The target is ketohydroxyglutarate aldolase from Kocuria: MTVVVDDAHRTAMESVCTHLRAEGMHVDQVLAVLGLVTGELPAARLPAVRGVEGVAGVEEQREHRLPPPDAPVQ

The starting binder is an antibody Fv, numbered sequentially along each chain: VH: QVQLQQSGPRLVRPSQTLSLTCAISGDSISSTSYAWSWIRQSPSRGLEWLGRTFPISSSYNKYAVSVESRITVNPDTSRNQFTLQLNSVTPEDTALYYCARQYFSNSDGIGFDYWGQGTLVTVSS VL: QSALTQPASVSGSPGQSITISCTGTSSNDISDDYVHWYQQHPDKAPKVLLYEDSKRPSGVSSRFSGSKSGNTASLTISGLQAEDQADYHCQSLDDTPHEVFGGGTKLTVL

Here is the predicted structure of the unmutated complex.
């Protein structure tokens, strides 16, 4: 699963991630330059995660695709 | 060292409001990595999470269903503390009350990593 | 009734290994959620013992280990010692989600 963070909250990625974890998301990577957070999310948590301030969308991450990166995270 | 120091009354009469304070030292209540929770413990219910505040974004305050109509958790950033208010108490609210920090980090969350000393509150006429 | 089921008590002799279980319910399936464990000695606040199913904070002995399989998390204490006598609590999320605790397990070291 990939969470897309809106432009207004890209400078507040730590706060967005704290709220995502509090709603039950298992965060794997924070791609701050891209405004993306990747990880695992039980289907039952999807409505709660969509309600987090700064979340613009939630997308299913395809296993063999990477986001187009300027600075990929190791 | 982070320390959570609780204060408040130990005896409250039925129908009154229970008010407890948790003062934080060694860290800021306004940190973006933490939520600040109240948890109580009784022989019949064990540990029971009551609610939490995110002081920077209070729209994310959450309260347990069992108390949500009666509870408020408020940060006080100027005093680096947060409070519990539980209205209309009954003897079933008699418990050992704890405040606790919930740590959420980009690396690993570690749950409730610091706890206050506990306050035994008796609700009795 | 607790949202997570733990045995009320377990016991063991020094040097033995014991396991404490924590099982979710149909409304509190923990298979996809992290489980945390807390140790509580008498008259003391709980202390985080394990987090995210199996990770140990700094200062926690490697005698404490954790695992989760399906809807059941397990805390294992190897080389049991007298100071391990305490209450043990598991903690996770319910479907809302809200924080929930198990009923607690009293460990007696014989």
């Amino acid at each position: 699963m990939t969470v897309v963070v809106d432009d207004a909250h890209r400078t507040a990625m730590e706060s967005v991630c704290t709220h995502l974890r509090a709603e039950g998301m298992h965060v794997d990577q924070v791609l701050a330059v891209l405004g993306l957070v990747t990880g695992e999310l039980p289907a039952a948590r999807l409505p709660a995660v969509r309600g987090v301030e700064g979340v613009a969308g939630v997308e299913e991450q395809r296993e063999h695709r990477l986001p187009p990166p300027d600075a990929p995270v190791q | 060292q982070v320390q959570l120091q609780q204060s408040g009354p130990r005896l409250v009469r039925p129908s009154q409001t229970l008010s407890l304070t948790c003062a934080i030292s060694g860290d800021s209540i306004s940190s973006t990595s933490y939520a600040w929770s109240w948890i109580r413990q009784s022989p019949s219910r064990g540990l029971e999470w009551l609610g939490r505040t995110f002081p920077i974004s209070s729209s994310y305050n959450k309260y347990a269903v069992s108390v949500e109509s009666r509870i408020t958790v408020n940060p006080d950033t100027s005093r680096n503390q947060f409070t519990l208010q539980l209205n209309s108490v009954t003897p079933e609210d008699t418990a050992l009350y704890y405040c606790a920090r919930q740590y959420f980090s980009n690396s690993d969350g570690i749950g409730f990593d610091y706890w206050g000393q506990g306050t035994l509150v008796t609700v009795s006429s | 009734q607790s949202a997570l089921t733990q045995p009320a008590s377990v016991s063991g002799s020094p040097g033995q290994s014991i396991t404490i279980s924590c099982t979710g319910t149909s409304s509190n399936d923990i298979s996809d959620d992290y489980v945390h464990w807390y140790q509580q000695h008498p008259d003391k606040a709980p202390k985080v013992l394990l987090y995210e199913d199996s990770k140990r904070p700094s200062g926690v002995s490697s005698r404490f280990s954790g695992s989760k399989s399906g809807n059941t998390a397990s805390l294992t204490i190897s080389g049991l010692q007298a100071e391990d006598q305490a209450d043990y609590h598991c903690q996770s999320l319910d479907d809302t989600p809200h924080e929930v605790f198990g009923g607690g397990t009293k460990l007696t070291v014989l």

All structures and outcomes described here are computed predictions, not laboratory measurements.

The first step combines VH R52E and Y60F in CDR-H2 with VH N106T in CDR-H3. Y60 rests against target H19, V52 and E53 and hydrogen-bonds to the E53 backbone, while R52 grazes target A22 and N106 grazes target R21 and V30. Is it true that this variant is predicted to bind more poorly than the starting baseline?

Yes, and the swaps are dropped. The variant cannot be placed reliably on the target, so no single swap can be blamed.

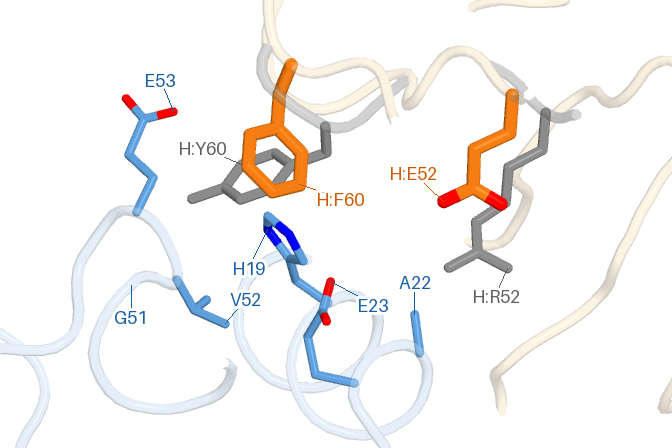
VH Y60F and R52E, with old side chains gray and new ones orange, near target H19, A22, E23, V52 and E53 in blue. Only one of the repeated predictions is pictured each time, with dashes for its possible hydrogen bonds; the discussion ignores those that don't recur across predictions.

VH F104, in CDR-H3, lies against T18, R21 and A22 on a target helix. With F104Y, is predicted binding tightened or loosened?

Seemingly neither, so F104 stays. The new contacts are uncertain, but keeping the aromatic ring may be enough here.

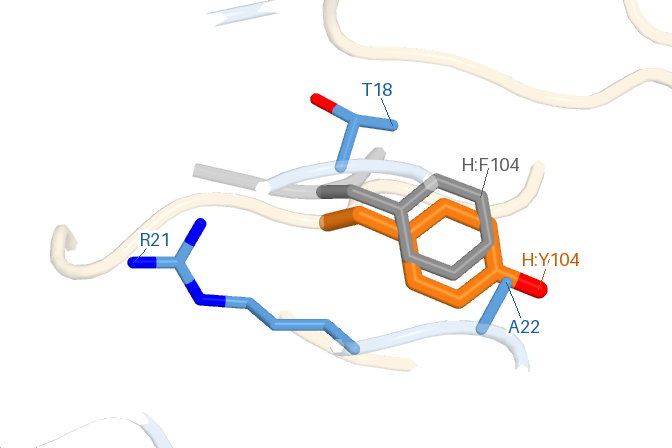
VH F104Y beside target T18, R21 and A22.

The next step makes VH S33R, VH S59A and VL L93I. S33, in CDR-H1, hydrogen-bonds to target E14, while S59 brushes target E53 and L93 brushes target G24 and R45. Would one anticipate predicted binding to be weaker than the baseline's?

Yes, weaker binding is predicted, and the baseline stands. No dependable structure emerges to separate the effects of the swaps.

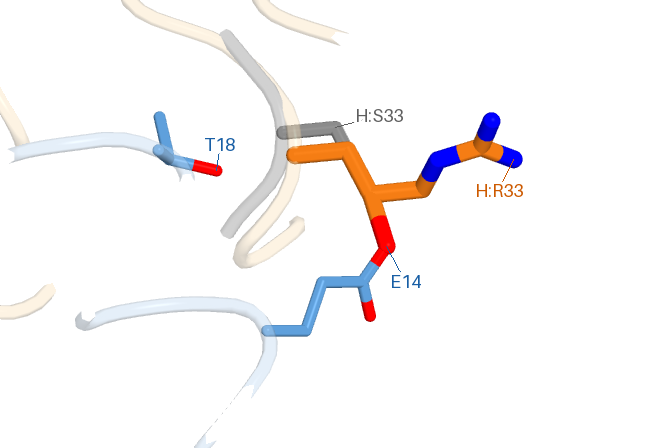
VH S33R beside target E14 and T18.

VH D108, in CDR-H3, makes no lasting contact with the target. Would you expect D108N to loosen the binder's hold?

No, the predicted hold is about the same, and D108 remains. Asparagine makes no lasting contact either, which suggests that this charge matters little.

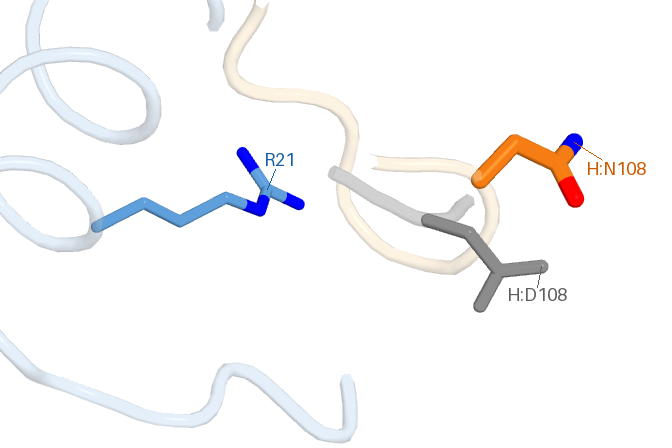
VH D108N with target R21.

VH S59, in CDR-H2, only skims target E53. Does predicted binding survive S59R intact?

Yes, roughly intact, though the swap is not adopted. Arginine lies along E53 and forms a salt bridge with it. The cost of desolvating the charges and ordering a long side chain may cancel the benefit.

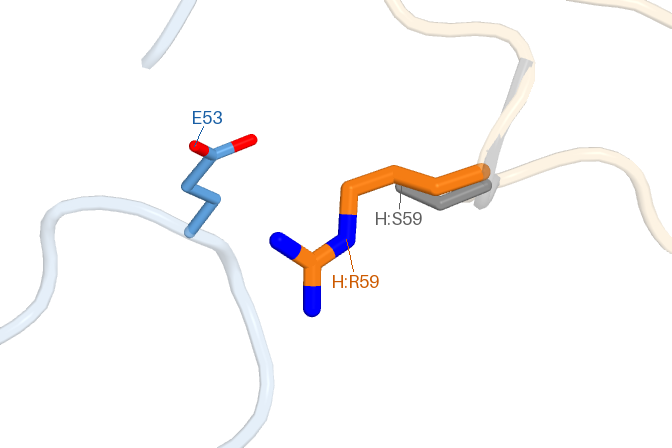
VH S59R beside target E53.

VH S33 hydrogen-bonds to target E14. Does S33Q compromise predicted binding?

No, it is essentially unchanged, and serine stays. Glutamine keeps the hydrogen bond and also leans on E14, so either neutral polar side chain appears to serve.

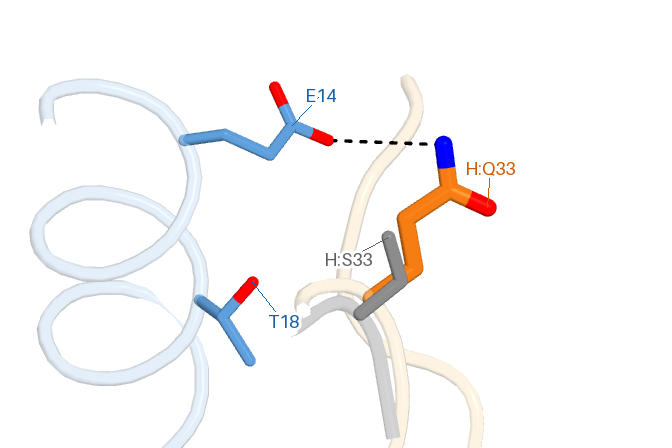
VH S33Q beside target E14 and T18.

VH S57, in CDR-H2, hydrogen-bonds to target E53. Is it true, as a colleague might think, that S57R is predicted to bind more poorly than the baseline?

Yes, and it is set aside. The new contacts cannot be established. Arginine might seem a natural partner for glutamate, but it may be too bulky for the place serine occupies.

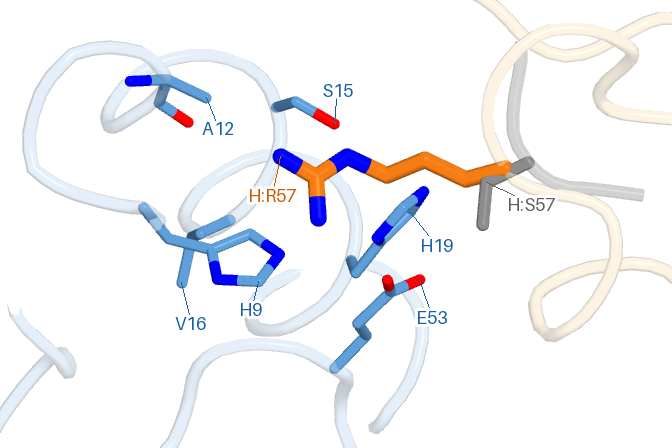
VH S57R laid onto the earlier design's pose, near target S15, V16, H19 and E53.

VL D33, in CDR-L1, forms a salt bridge with target R45. VL L93 lightly touches target G24 and R45, as VH R52 does target A22. With VH R52N, VL D33N and VL L93P together, is modelled binding tightened or loosened?

Loosened, by the look of it, so none is kept. The variant's placement is unclear. Neutralizing D33 would remove the salt bridge, and proline could distort CDR-L3, but this step isolates none of the swaps.

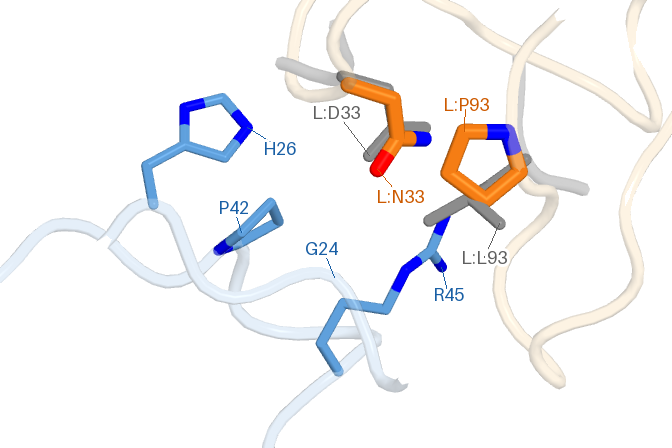
VL D33N and L93P laid onto the earlier design's pose, near target G24, H26, P42 and R45.

VH Y60 sits against target H19, V52 and E53, with a hydrogen bond to the E53 backbone. Would the Y60Q variant be expected to bind less well than the baseline?

No, better binding is predicted, and Y60Q enters the baseline. Glutamine loses that hydrogen bond but touches the same residues. Meanwhile VH S59 gains a hydrogen bond to target E53, and VH T32 settles against target E14. A slimmer, more flexible side chain may let the neighboring loops seat better.

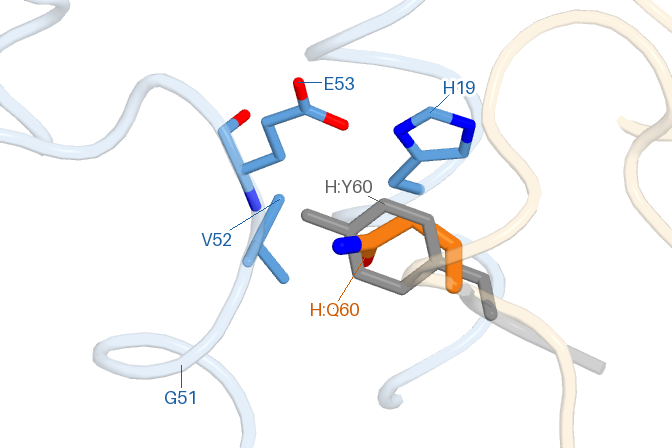
VH Y60Q among target H19, G51, V52 and E53.

VH F104 still covers target T18, R21 and A22. Would you expect F104I to loosen the binder's hold?

Yes, the predicted hold loosens greatly, and F104 is retained. The model finds no trustworthy arrangement for this variant. Since tyrosine is tolerated, this patch of helix probably needs a broad, flat ring, which a branched aliphatic chain cannot replace.

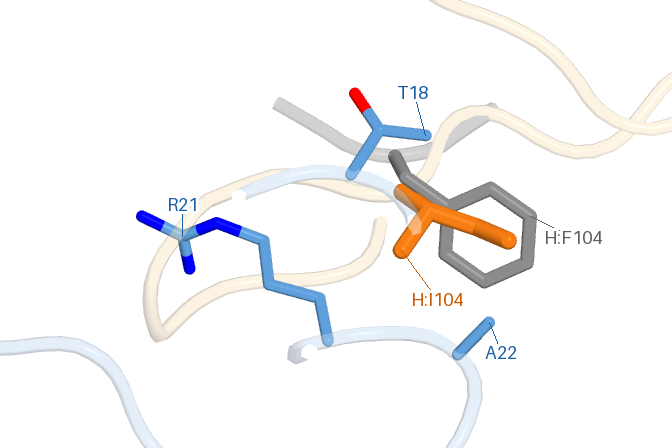
VH F104I laid onto the earlier design's pose, beside target T18, R21 and A22.

VH R52 now grazes target A22 and E23. Does predicted binding survive R52N alone?

No, it weakens, so arginine stays. Asparagine makes no consistent target contact. Such faint contacts hardly explain the loss, though arginine may supply useful positive charge near E23 or help to shape the binder's loops.

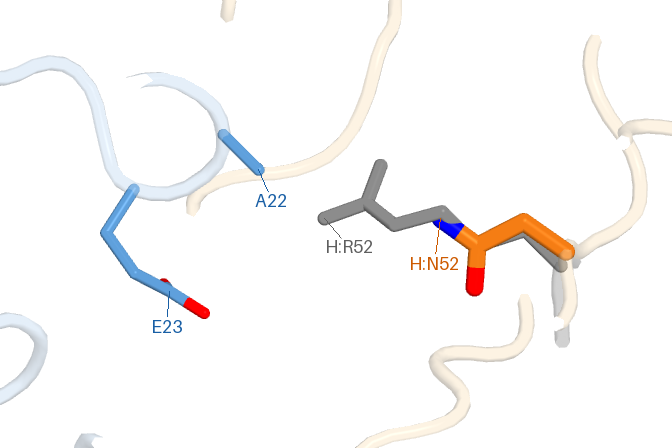
VH R52N near target A22 and E23.

This step joins VH S57G, Q60G and N106Q. In the baseline, S57 just reaches target H19 and E53, Q60 lies against target H19, V52 and E53, and N106 has a backbone hydrogen bond with target R21. Does the combination compromise predicted binding?

Yes, and it is discarded. G57 only brushes E53, G60 only brushes H19, and VH S59 loses its hydrogen bond to E53. Q106 rests on R21 without the backbone bond, while VL D95 gains a salt bridge to target R45. Lost packing and a floppier CDR-H2 plausibly outweigh that gain, although each swap's share is unknown.

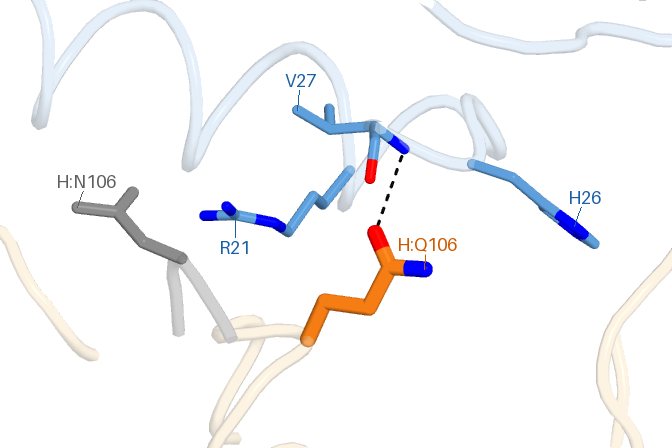
VH N106Q near target R21, H26 and V27, with the old binder laid onto the new pose.

VH T32, in CDR-H1, nestles against target E14, hydrogen-bonds to it, and has a backbone hydrogen bond with target T18. Is it true that T32R is predicted to bind more poorly than the baseline?

Yes, far more poorly, and threonine stays. The variant's contacts are unresolved. Although its charge complements E14, arginine is probably too long for a position so close to the helix.

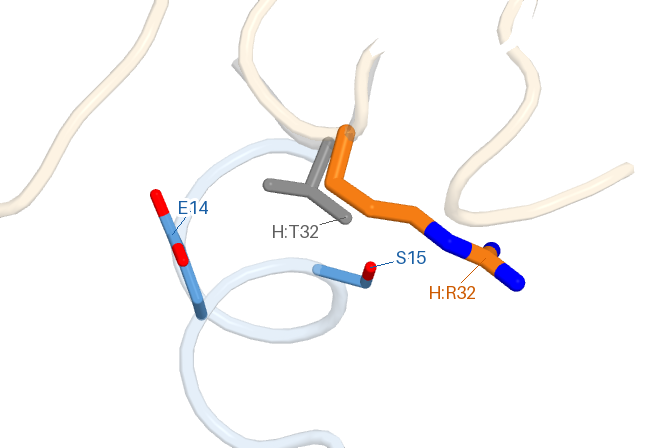
VH T32R laid onto the earlier design's pose, beside target E14 and S15.

VL L93, in CDR-L3, makes glancing contact with target G24 and R45. With L93Y, is computed binding tightened or loosened?

Loosened, it appears, so leucine remains. Tyrosine still skims G24 but no longer reaches R45. That small change explains little, though the larger ring might disturb the loop around it.

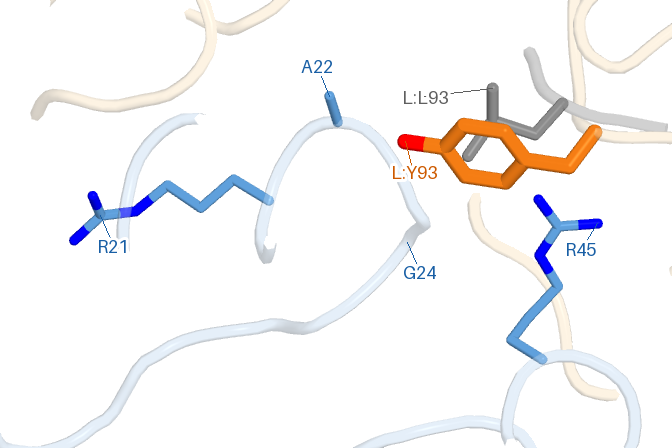
VL L93Y near target R21, A22, G24 and R45.

VL D32, in CDR-L1, lies against P42 in a target loop and has a backbone hydrogen bond with H26 in a target strand. Would the D32M variant be expected to bind less well than the baseline?

No, better binding is predicted, and D32M is carried forward with VH Y60Q. Methionine keeps the P42 contact, although the H26 bond is not seen at this step. A nonpolar side chain likely suits the proline ring better than a carboxylate does.

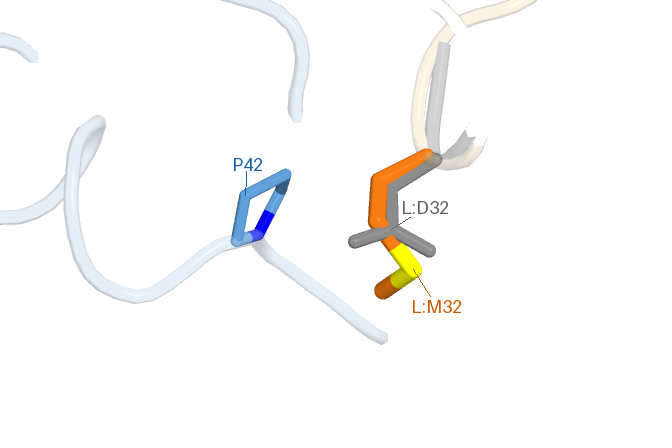
VL D32M beside target P42.

VH Y34, I56 and G109 lie in CDR-H1, CDR-H2 and CDR-H3 respectively, and none touches the target consistently. Would you expect Y34S, I56L and G109D together to loosen the binder's hold?

No, the predicted hold tightens, and all three join the baseline. S34 just reaches target T18, while L56 and D109 make no lasting contact. Elsewhere, VL P97 comes to rest on target A48, and VH S105 loses a backbone hydrogen bond with target R21. These contacts do not clearly explain the gain. The loops may sit slightly differently, but no single swap can be credited.

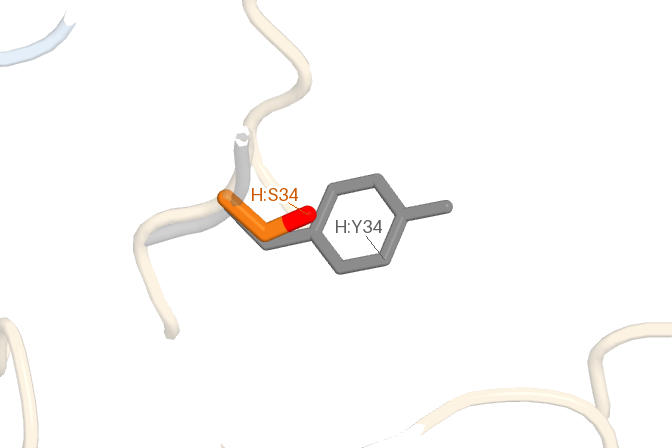
VH Y34S, with no target residue close enough to be drawn.

The best design overall carries VH Y34S, I56L, Y60Q and G109D with VL D32M. It is predicted to bind far better than the start, and its interface is modelled with confidence.

Its sequence is: VH: QVQLQQSGPRLVRPSQTLSLTCAISGDSISSTSSAWSWIRQSPSRGLEWLGRTFPLSSSQNKYAVSVESRITVNPDTSRNQFTLQLNSVTPEDTALYYCARQYFSNSDDIGFDYWGQGTLVTVSS VL: QSALTQPASVSGSPGQSITISCTGTSSNDISMDYVHWYQQHPDKAPKVLLYEDSKRPSGVSSRFSGSKSGNTASLTISGLQAEDQADYHCQSLDDTPHEVFGGGTKLTVL

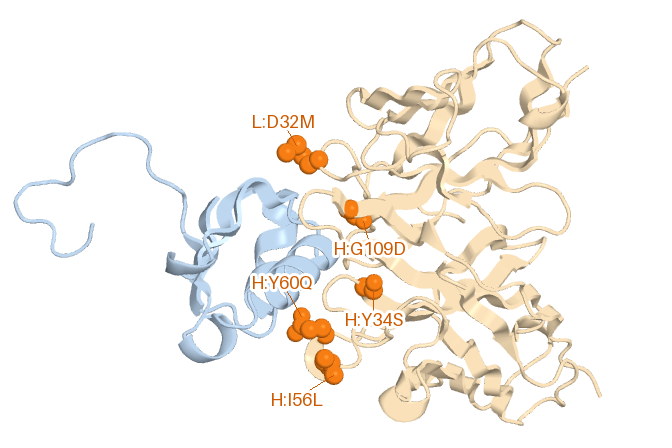
The whole final complex, with the target pale blue, the binder pale orange and side chains that differ from the start as orange spheres.

The predictions favor a close fit along the target helix that carries E14 through E23. Target E14 is best served by compact, polar VH T32 and a neutral hydrogen-bonding residue, serine or glutamine, at VH 33. Aromatic rings cover the middle of the helix, with VH F54 on T18, H19 and A22, and VH F104, where tyrosine is also tolerated, on T18, R21 and A22. VH N106 has a backbone hydrogen bond with target R21, and framework VH K62 pairs with target E23. Beside the helix, glutamine is favored over tyrosine at VH 60, against target H19, V52 and E53, with VH S59 hydrogen-bonding to E53.

On the VL side, the predictions favor nonpolar M32 against target P42, and its backbone bond with target H26 is present in the final model. VL Y34 rests on H26, VL D33 forms a salt bridge with target R45, VL D94 adds a backbone hydrogen bond to R45, and VL P97 lies against target E23, R45 and A48.

The predictions argue against arginine at VH 32 or 57 despite the nearby glutamates, and against isoleucine at VH 104. They also disfavor VH R52N and VL L93Y, so a residue with little target contact is not always free to change. Glycines at VH 57 and 60 and a neutral residue at VL 33 deserve caution too, though they appear only in combinations.